A lone tryptophan sits in a loop between exposed strands of the target, the colanic acid biosynthesis acetyltransferase WcaF from Enterobacteriaceae. A 93-residue minibinder lays its first strand and a helix against this surface. All structures and outcomes described here are computed, not measured.

Target: MQSQHFTINATPIVIGEKCWLATDVFVAPGVTIGNGTVVGARSSVFKSLPANVVCRGNPAVVIRERVETE

Starting binder: DDLPPAKRFRLRLGLQVDLDRDGVTRTVEALARFSGEDDKDENVNKAEWHPESFELKDENGNWTRYEIPAAIKEKSLNGAIDAIQENIAKVLQ

Folding the sequences together gives this model.
Amino acid sequence: MQSQHFTINATPIVIGEKCWLATDVFVAPGVTIGNGTVVGARSSVFKSLPANVVCRGNPAVVIRERVETE
Amino acid sequence: DDLPPAKRFRLRLGLQVDLDRDGVTRTVEALARFSGEDDKDENVNKAEWHPESFELKDENGNWTRYEIPAAIKEKSLNGAIDAIQENIAKVLQ
Repeated sequence: MQSQHFTINATPIVIGEKCWLATDVFVAPGVTIGNGTVVGARSSVFKSLPANVVCRGNPAVVIRERVETE
Repeated sequence: DDLPPAKRFRLRLGLQVDLDRDGVTRTVEALARFSGEDDKDENVNKAEWHPESFELKDENGNWTRYEIPAAIKEKSLNGAIDAIQENIAKVLQ
């Protein structure tokens, strides 16, 4: 009997540069979080997020554009 | 000793896996734990996050914790996520 082997078909999760992900954020398979995006604590990200936004919730939604004051 | 304090970061990852080789992918939820140092102007995707452990949730809702061998620690968040995915494949074999 040959050994069983497993294949992990993990669609990559990609986190953009300068992002802030708070604790306990869930990220679904294949999601890309755009550069500079902030995701609030305990949010669930099921779809890719654009850059430079603030998101939260379950499911996570864009709540506003990220504003850098300096 | 001018280093920033260590931070802990937990991320829940949905991973698609083909555990039975029947061509059907299943989503496995992992709770990943990282430690790191926030280097003031560095983004979350820089080499300050190190994977420490992950937990897998089975079909019955039970969590089992696995430690990450030091030899496969990664320096970036995306690298750490990839390392966790590879370690999950080893656990399931």

Residues belong to the binder unless assigned to the target.

## Mutant 1: Val44

Loop residue Val44 grazes the target's Cys19 and Trp20. Given lysine in place of Val44, the binder is expected to bind no differently from the start. Lysine makes no lasting contact, but there is apparently little to lose. Valine stays.

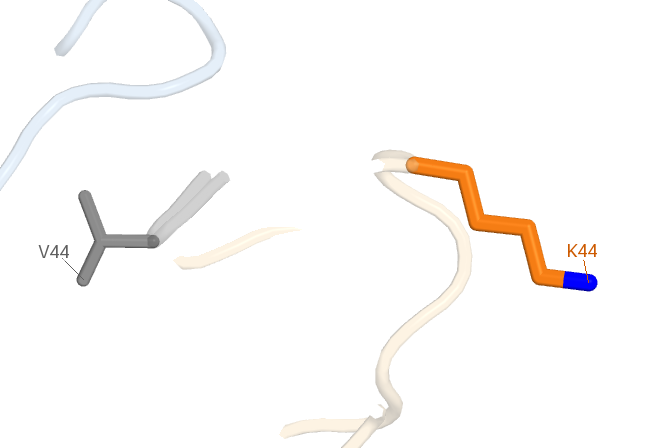
Lysine (orange) in place of Val44 (gray), with no target residue (blue elsewhere) near enough to draw. These views use one predicted model apiece and draw its polar contacts as dashes; the discussion ignores those that don't recur across predictions.

## Mutant 2: Arg21 and Gln85

Arg21 brushes the target's His5 and Thr7, and Gln85 its Ile8, Ala10 and Thr11. The form with glutamine in place of Arg21 and threonine in place of Gln85 is predicted to match the start. Of these marginal contacts only Thr85's brush with target Ala10 remains, and neither change is kept.

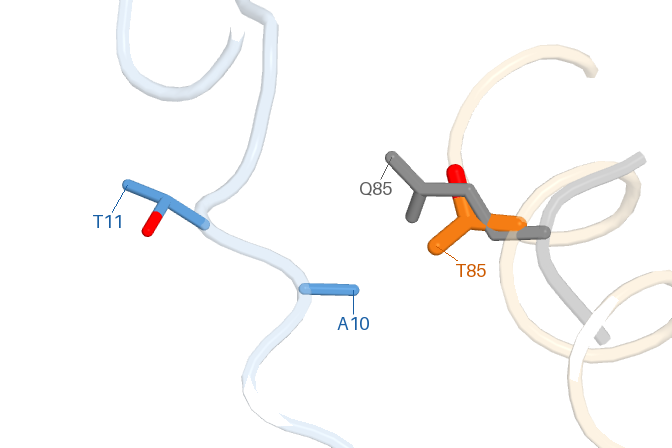
Threonine in place of Gln85, beside target Ala10 and Thr11.

## Mutant 3: Phe9 and Asn78

Phe9 rests on target Leu21, while Asn78, in the helix, meets target Val14 and hydrogen-bonds to the backbone of target Ile15. Methionine in place of Phe9, with valine in place of Asn78, weakens predicted binding. No reliable complex emerges, and either change could be responsible.

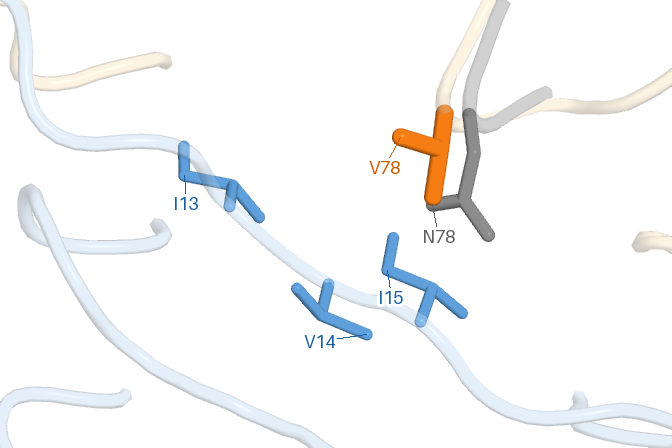
Valine in place of Asn78, beside target Ile13, Val14 and Ile15.

## Mutant 4: Arg12

Arg12 pairs its backbone with the target's Val25 and Val27 and lies against its Phe26. With valine in place of Arg12, the binder is predicted to bind worse. Its placement becomes uncertain, perhaps because valine is too short to cover the aromatic ring.

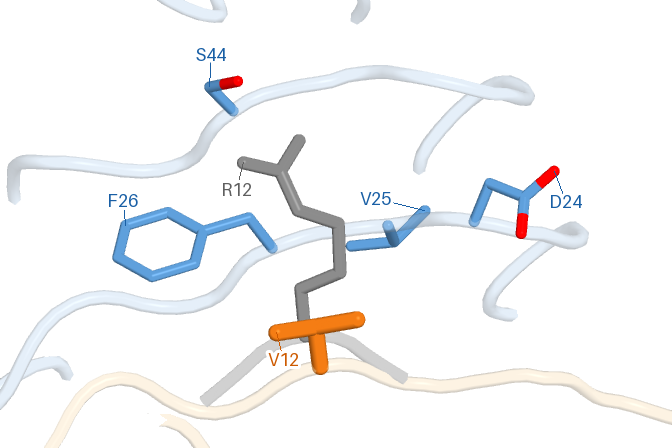
Valine in place of Arg12, beside target Asp24, Val25 and Phe26.

## Mutant 5: Asn78

Leucine in place of Asn78 alters only the residue that meets the target's Val14 and Ile15. This form is predicted to perform worse than the start, which remains the best design so far. It has no dependable pose, plausibly because leucine, like valine, cannot make asparagine's side-chain hydrogen bond.

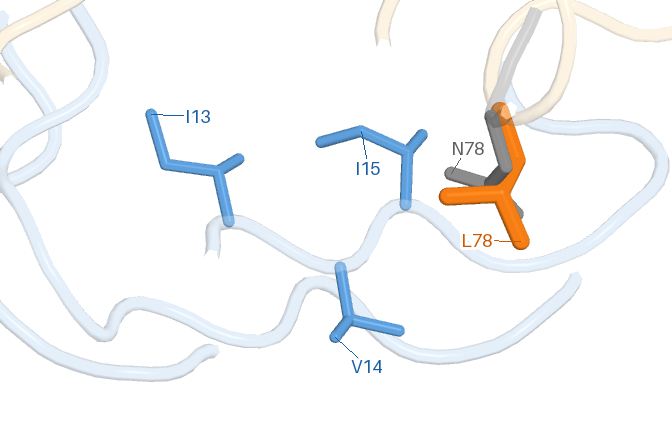
Leucine in place of Asn78, beside target Ile13, Val14 and Ile15.

## Mutant 6: Val17

Val17, on the first strand, only skims the target's Thr7, Ile8 and Asn9. Leucine in place of Val17 greatly improves predicted binding and is carried forward. Leucine reaches target Ala10, and the backbone pairing shifts: Gln16 moves from target Asn9 to Thr11, and Asp18 from target Thr7 to Asn9. Leu13 also gains target Val27. The longer nonpolar side chain seems to settle the strand in a better register.

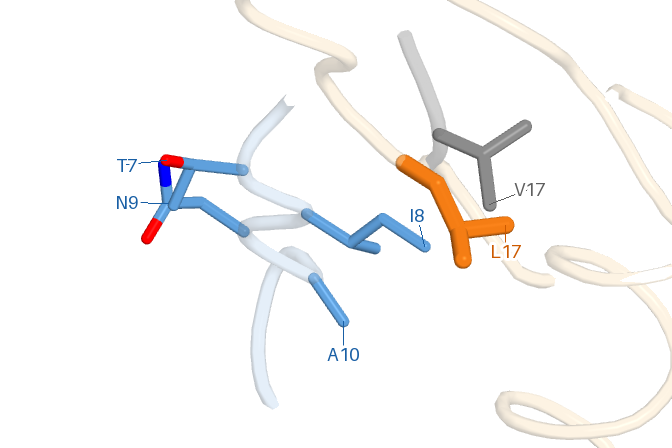
Leucine in place of Val17, beside target Thr7 through Ala10.

## Mutant 7: Leu17

Leu17 now rests against target Ala10. Given arginine in place of Leu17, the binder is expected to bind far worse. Arginine meets target Phe6 instead, the binder shifts, and Leu13 loses the target's Ile13 and Val27. A long, charged side chain probably cannot fill leucine's nonpolar niche.

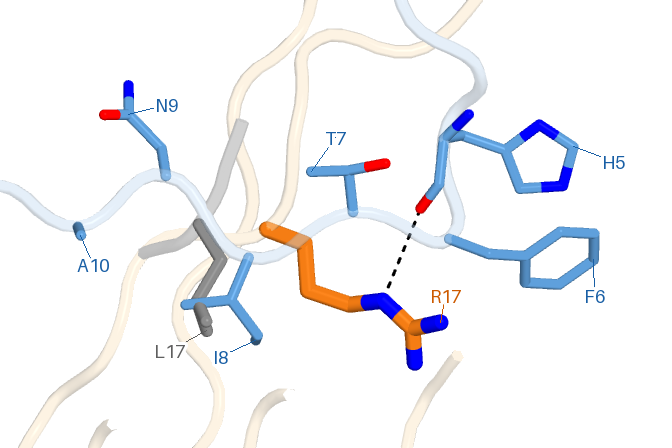
Arginine in place of Leu17, beside target His5 through Ala10.

## Mutant 8: Gln16 and Leu17

Gln16 pairs with target Thr11 and touches target Pro29, while Leu17 covers target Ala10. The form with leucine in place of Gln16 and asparagine in place of Leu17 is predicted to fall far below the best design so far. No clear pose results. Polarity at position 17 is a plausible but unisolated cause.

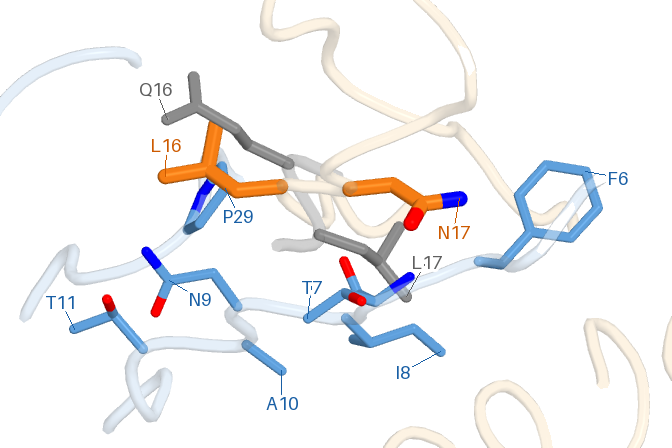
Leucine in place of Gln16 and asparagine in place of Leu17, near target Ala10, Thr11 and Pro29.

## Mutant 9: Leu13 and Asp18

Leu13 nestles against the target's Ile13 and Val27, and Asp18 pairs with its Asn9. Alanine in place of Leu13, with serine in place of Asp18, leaves predicted binding about the same. Alanine keeps only light contact, while serine preserves the backbone bond. A new backbone bond from Asp22 to target His5 may compensate. Neither change is kept.

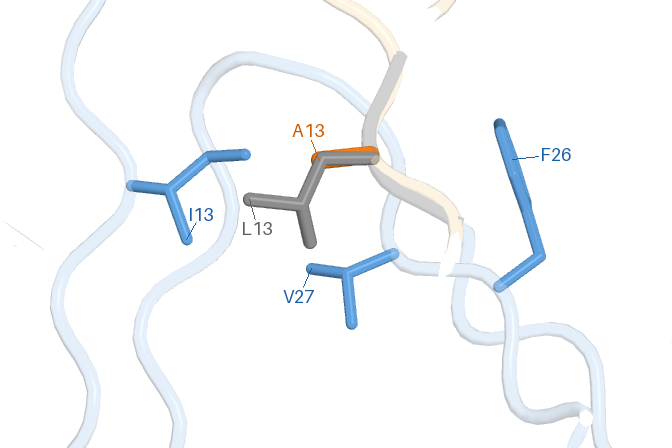
Alanine in place of Leu13, beside target Ile13, Phe26 and Val27.

## Mutant 10: Asp18 and Asp38

Asp18 pairs with target Asn9, whereas loop residue Asp38 has no stable partner. With glutamine in place of Asp18 and isoleucine in place of Asp38, the binder is expected to bind no differently. The pairing survives, presumably because it uses only backbone atoms, and Ile38 remains unengaged. Both aspartates stay.

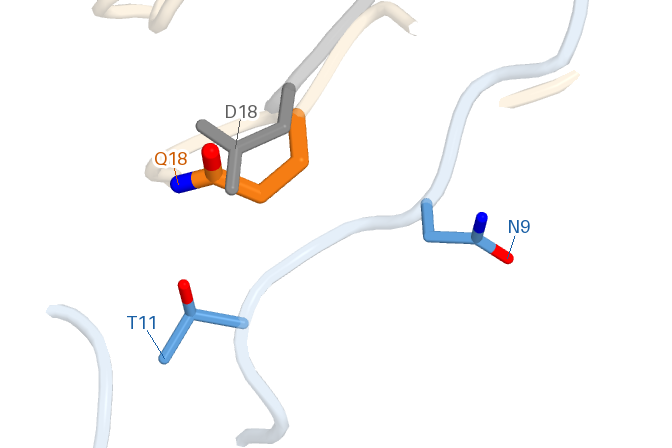
Glutamine in place of Asp18, beside target Asn9 and Thr11.

## Mutant 11: Phe9 and Gln16

Phe9 now touches the target's Trp20, and Gln16 its Thr11 and Pro29. The form with methionine in place of Phe9 and glutamate in place of Gln16 is predicted to perform worse. Met9 meets target Leu21, Glu16 moves its backbone bond to target Ala10, and Asp18 unpairs from target Asn9, suggesting a disturbed register.

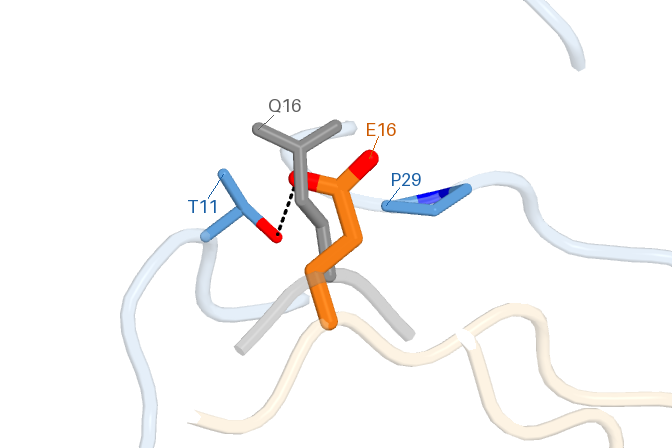
Glutamate in place of Gln16, beside target Thr11 and Pro29.

## Mutant 12: Gly14

Gly14 shares a backbone hydrogen bond with target Val27. Isoleucine in place of Gly14 sharply weakens predicted binding. The bond persists and isoleucine adds contact with target Pro29, so the contacts alone do not explain the loss. Crowding is one possibility.

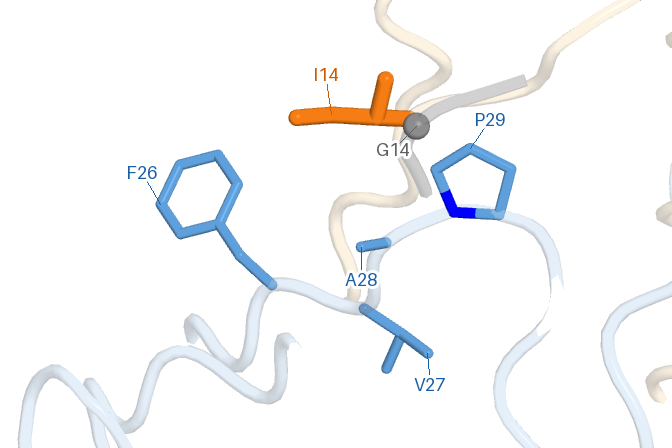
Isoleucine in place of Gly14, beside target Phe26 through Pro29.

## Mutant 13: Arg10 and Glu42

Arg10 hydrogen-bonds through its backbone to the target's Thr23 and Asp24, and Glu42 leans on target Trp20. Given tyrosine in place of both Arg10 and Glu42, the binder is expected to bind far worse. Local contacts survive, but the binder shifts and unpairs from the target's Asn9 and Thr11. Losing the positive charge beside target Asp24 may contribute.

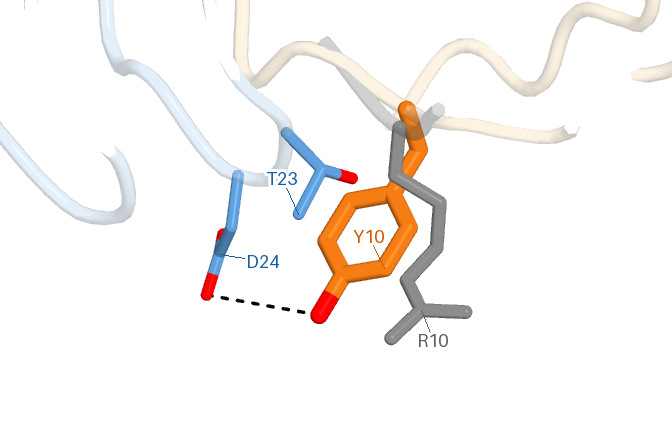
Tyrosine in place of Arg10, beside target Thr23 and Asp24.

## Mutant 14: Gly14 and Asn45

Gly14 pairs with target Val27, and Asn45 hydrogen-bonds to the target backbone at Ile15 and Gly16. The form with proline in place of Gly14 and phenylalanine in place of Asn45 is predicted to perform far worse. It docks unreliably, and either loss could matter: proline lacks the backbone amide hydrogen, and phenylalanine the polar side chain.

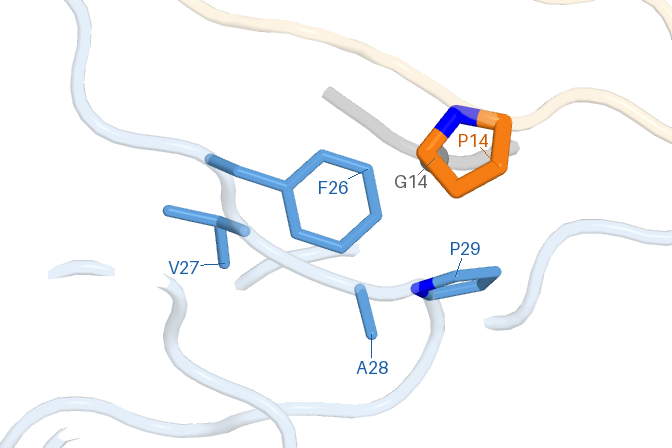
Proline in place of Gly14, beside target Phe26 through Pro29.

## Mutant 15: Arg8 and Gly14

Arg8 scarcely reaches target Thr23, while Gly14 pairs with target Val27. Asparagine in place of Arg8, with valine in place of Gly14, greatly weakens predicted binding. No convincing complex forms. Given the isoleucine result, the similarly branched valine is the likelier cause.

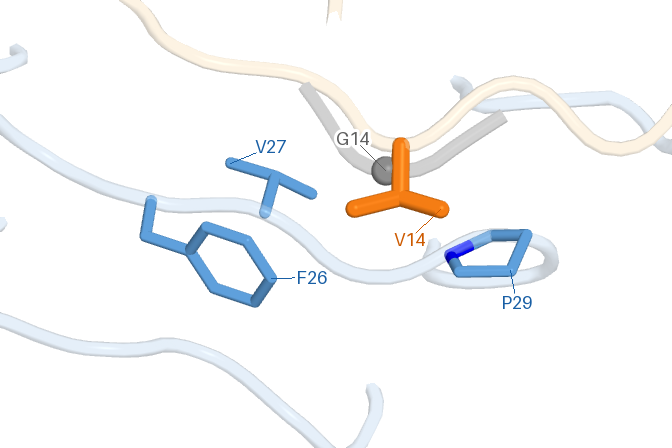
Valine in place of Gly14, beside target Phe26, Val27 and Pro29.

## Mutant 16: Leu13

Leu13 sits against the target's Ile13 and Val27. With tyrosine in place of Leu13, the binder is expected to bind far worse. Its position becomes ill defined. A site that tolerates alanine probably lacks room for a ring with a polar tip.

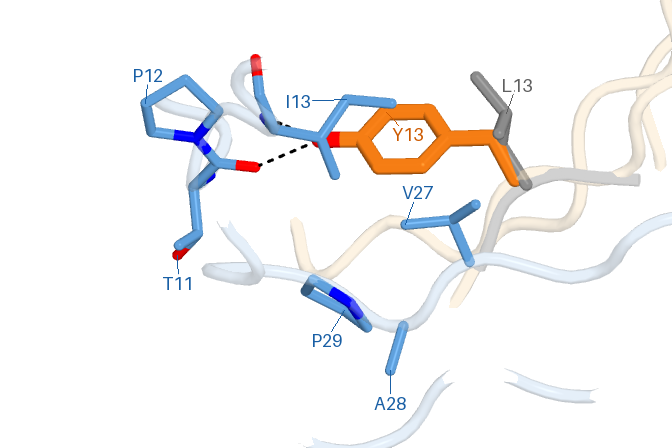
Tyrosine in place of Leu13, near target Ile13, Val27 and Pro29.

## Mutant 17: Leu19 and Asn43

Leu19 contacts the target's Phe6 and Ile8, and loop residue Asn43 its Lys18. The form with valine in place of Leu19 and aspartate in place of Asn43 is predicted to outperform the best design so far, and both changes are kept. Valine retains both partners, Asp43 adds a hydrogen bond to the backbone of target Lys18, and Asp22 bonds to target His5. Valine's preference for strands and aspartate's charge near lysine could each help.

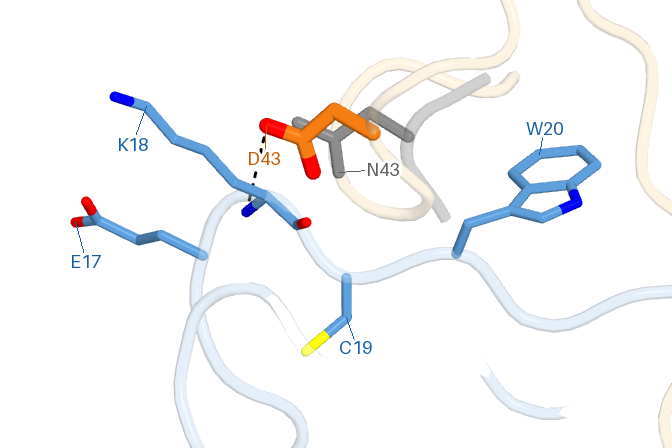
Aspartate in place of Asn43, beside target Glu17 through Trp20.

## Mutant 18: Phe9 and Gln85

Phe9 now lies on target Thr23, and Gln85 just grazes target Ala10. Methionine in place of Phe9, with leucine in place of Gln85, improves predicted binding, and both are carried forward. Met9 spans the target's Ala22 and Thr23, while Leu85 closes onto its Ala10. Better nonpolar packing is a likely reason, though neither change is tested alone and methionine also appears in two poorer mutants.

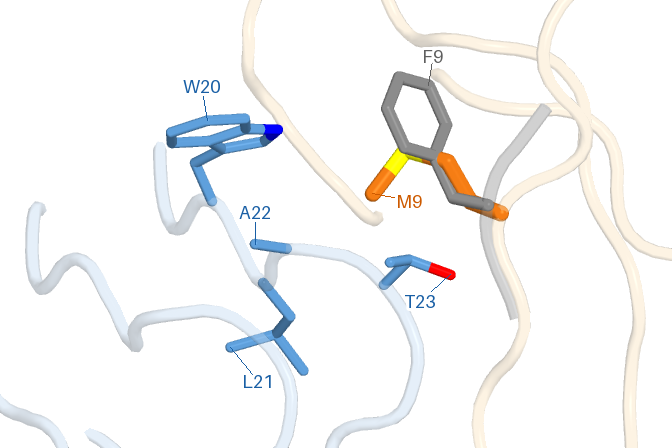
Methionine in place of Phe9, beside target Trp20 through Thr23.

## Mutant 19: Leu13 and Glu42

Leu13 touches the target's Ile13 and Val27, and Glu42 its Trp20. Given methionine in place of Leu13 and phenylalanine in place of Glu42, the binder is predicted to bind worse. Phe42 still meets the tryptophan, but Met13 loses target Val27 and Val44 loses target Ile15, suggesting looser packing. Neither change is kept.

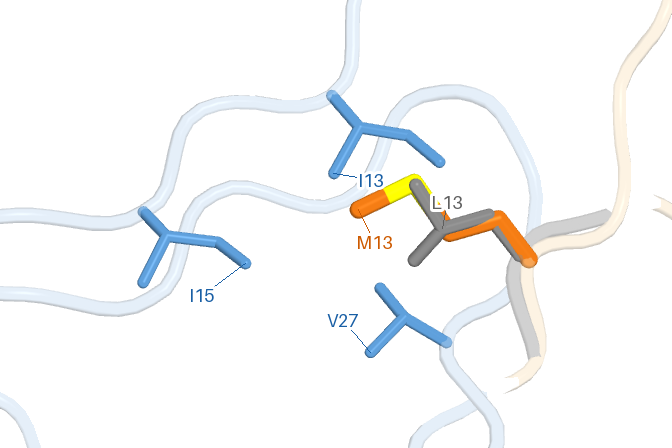
Methionine in place of Leu13, beside target Ile13, Ile15 and Val27.

## What WcaF wants from a binder

The best design overall is mutant 18, predicted to bind far better than the start. It differs by Met9, Leu17, Val19, Asp43 and Leu85.

Final binder: DDLPPAKRMRLRLGLQLDVDRDGVTRTVEALARFSGEDDKDEDVNKAEWHPESFELKDENGNWTRYEIPAAIKEKSLNGAIDAILENIAKVLQ

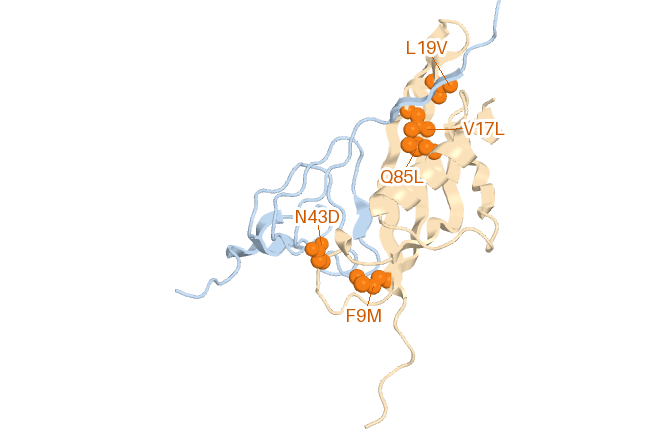
The final complex, with the target pale blue, the binder pale orange and changed side chains as orange spheres.

The predictions favor a long binder strand that pairs with two target segments: Arg10, Arg12 and Gly14 with the target's Asp24 to Val27, and positions 16, 18, 20 and 22 with its Thr11, Asn9, Thr7 and His5. Leucine at 17, against the target's Ile8 and Ala10, gives the clearest gain. Also favored are glycine at 14, a modest aliphatic side chain at 13, and arginine at 12 over target Phe26. Position 18 accepts several polar residues.

Paired changes lend less certain support to Arg10, which forms a salt bridge with target Asp24, to aspartate at 43 near target Lys18, to a hydrogen-bonding asparagine at 45, and to nonpolar side chains at 9, 19 and 85.

The predictions disfavor arginine, and probably other polar residues, at 17, tyrosine at 13, valine at 12, branched residues or proline at 14 and, at least in the starting design, a nonpolar replacement for Asn78.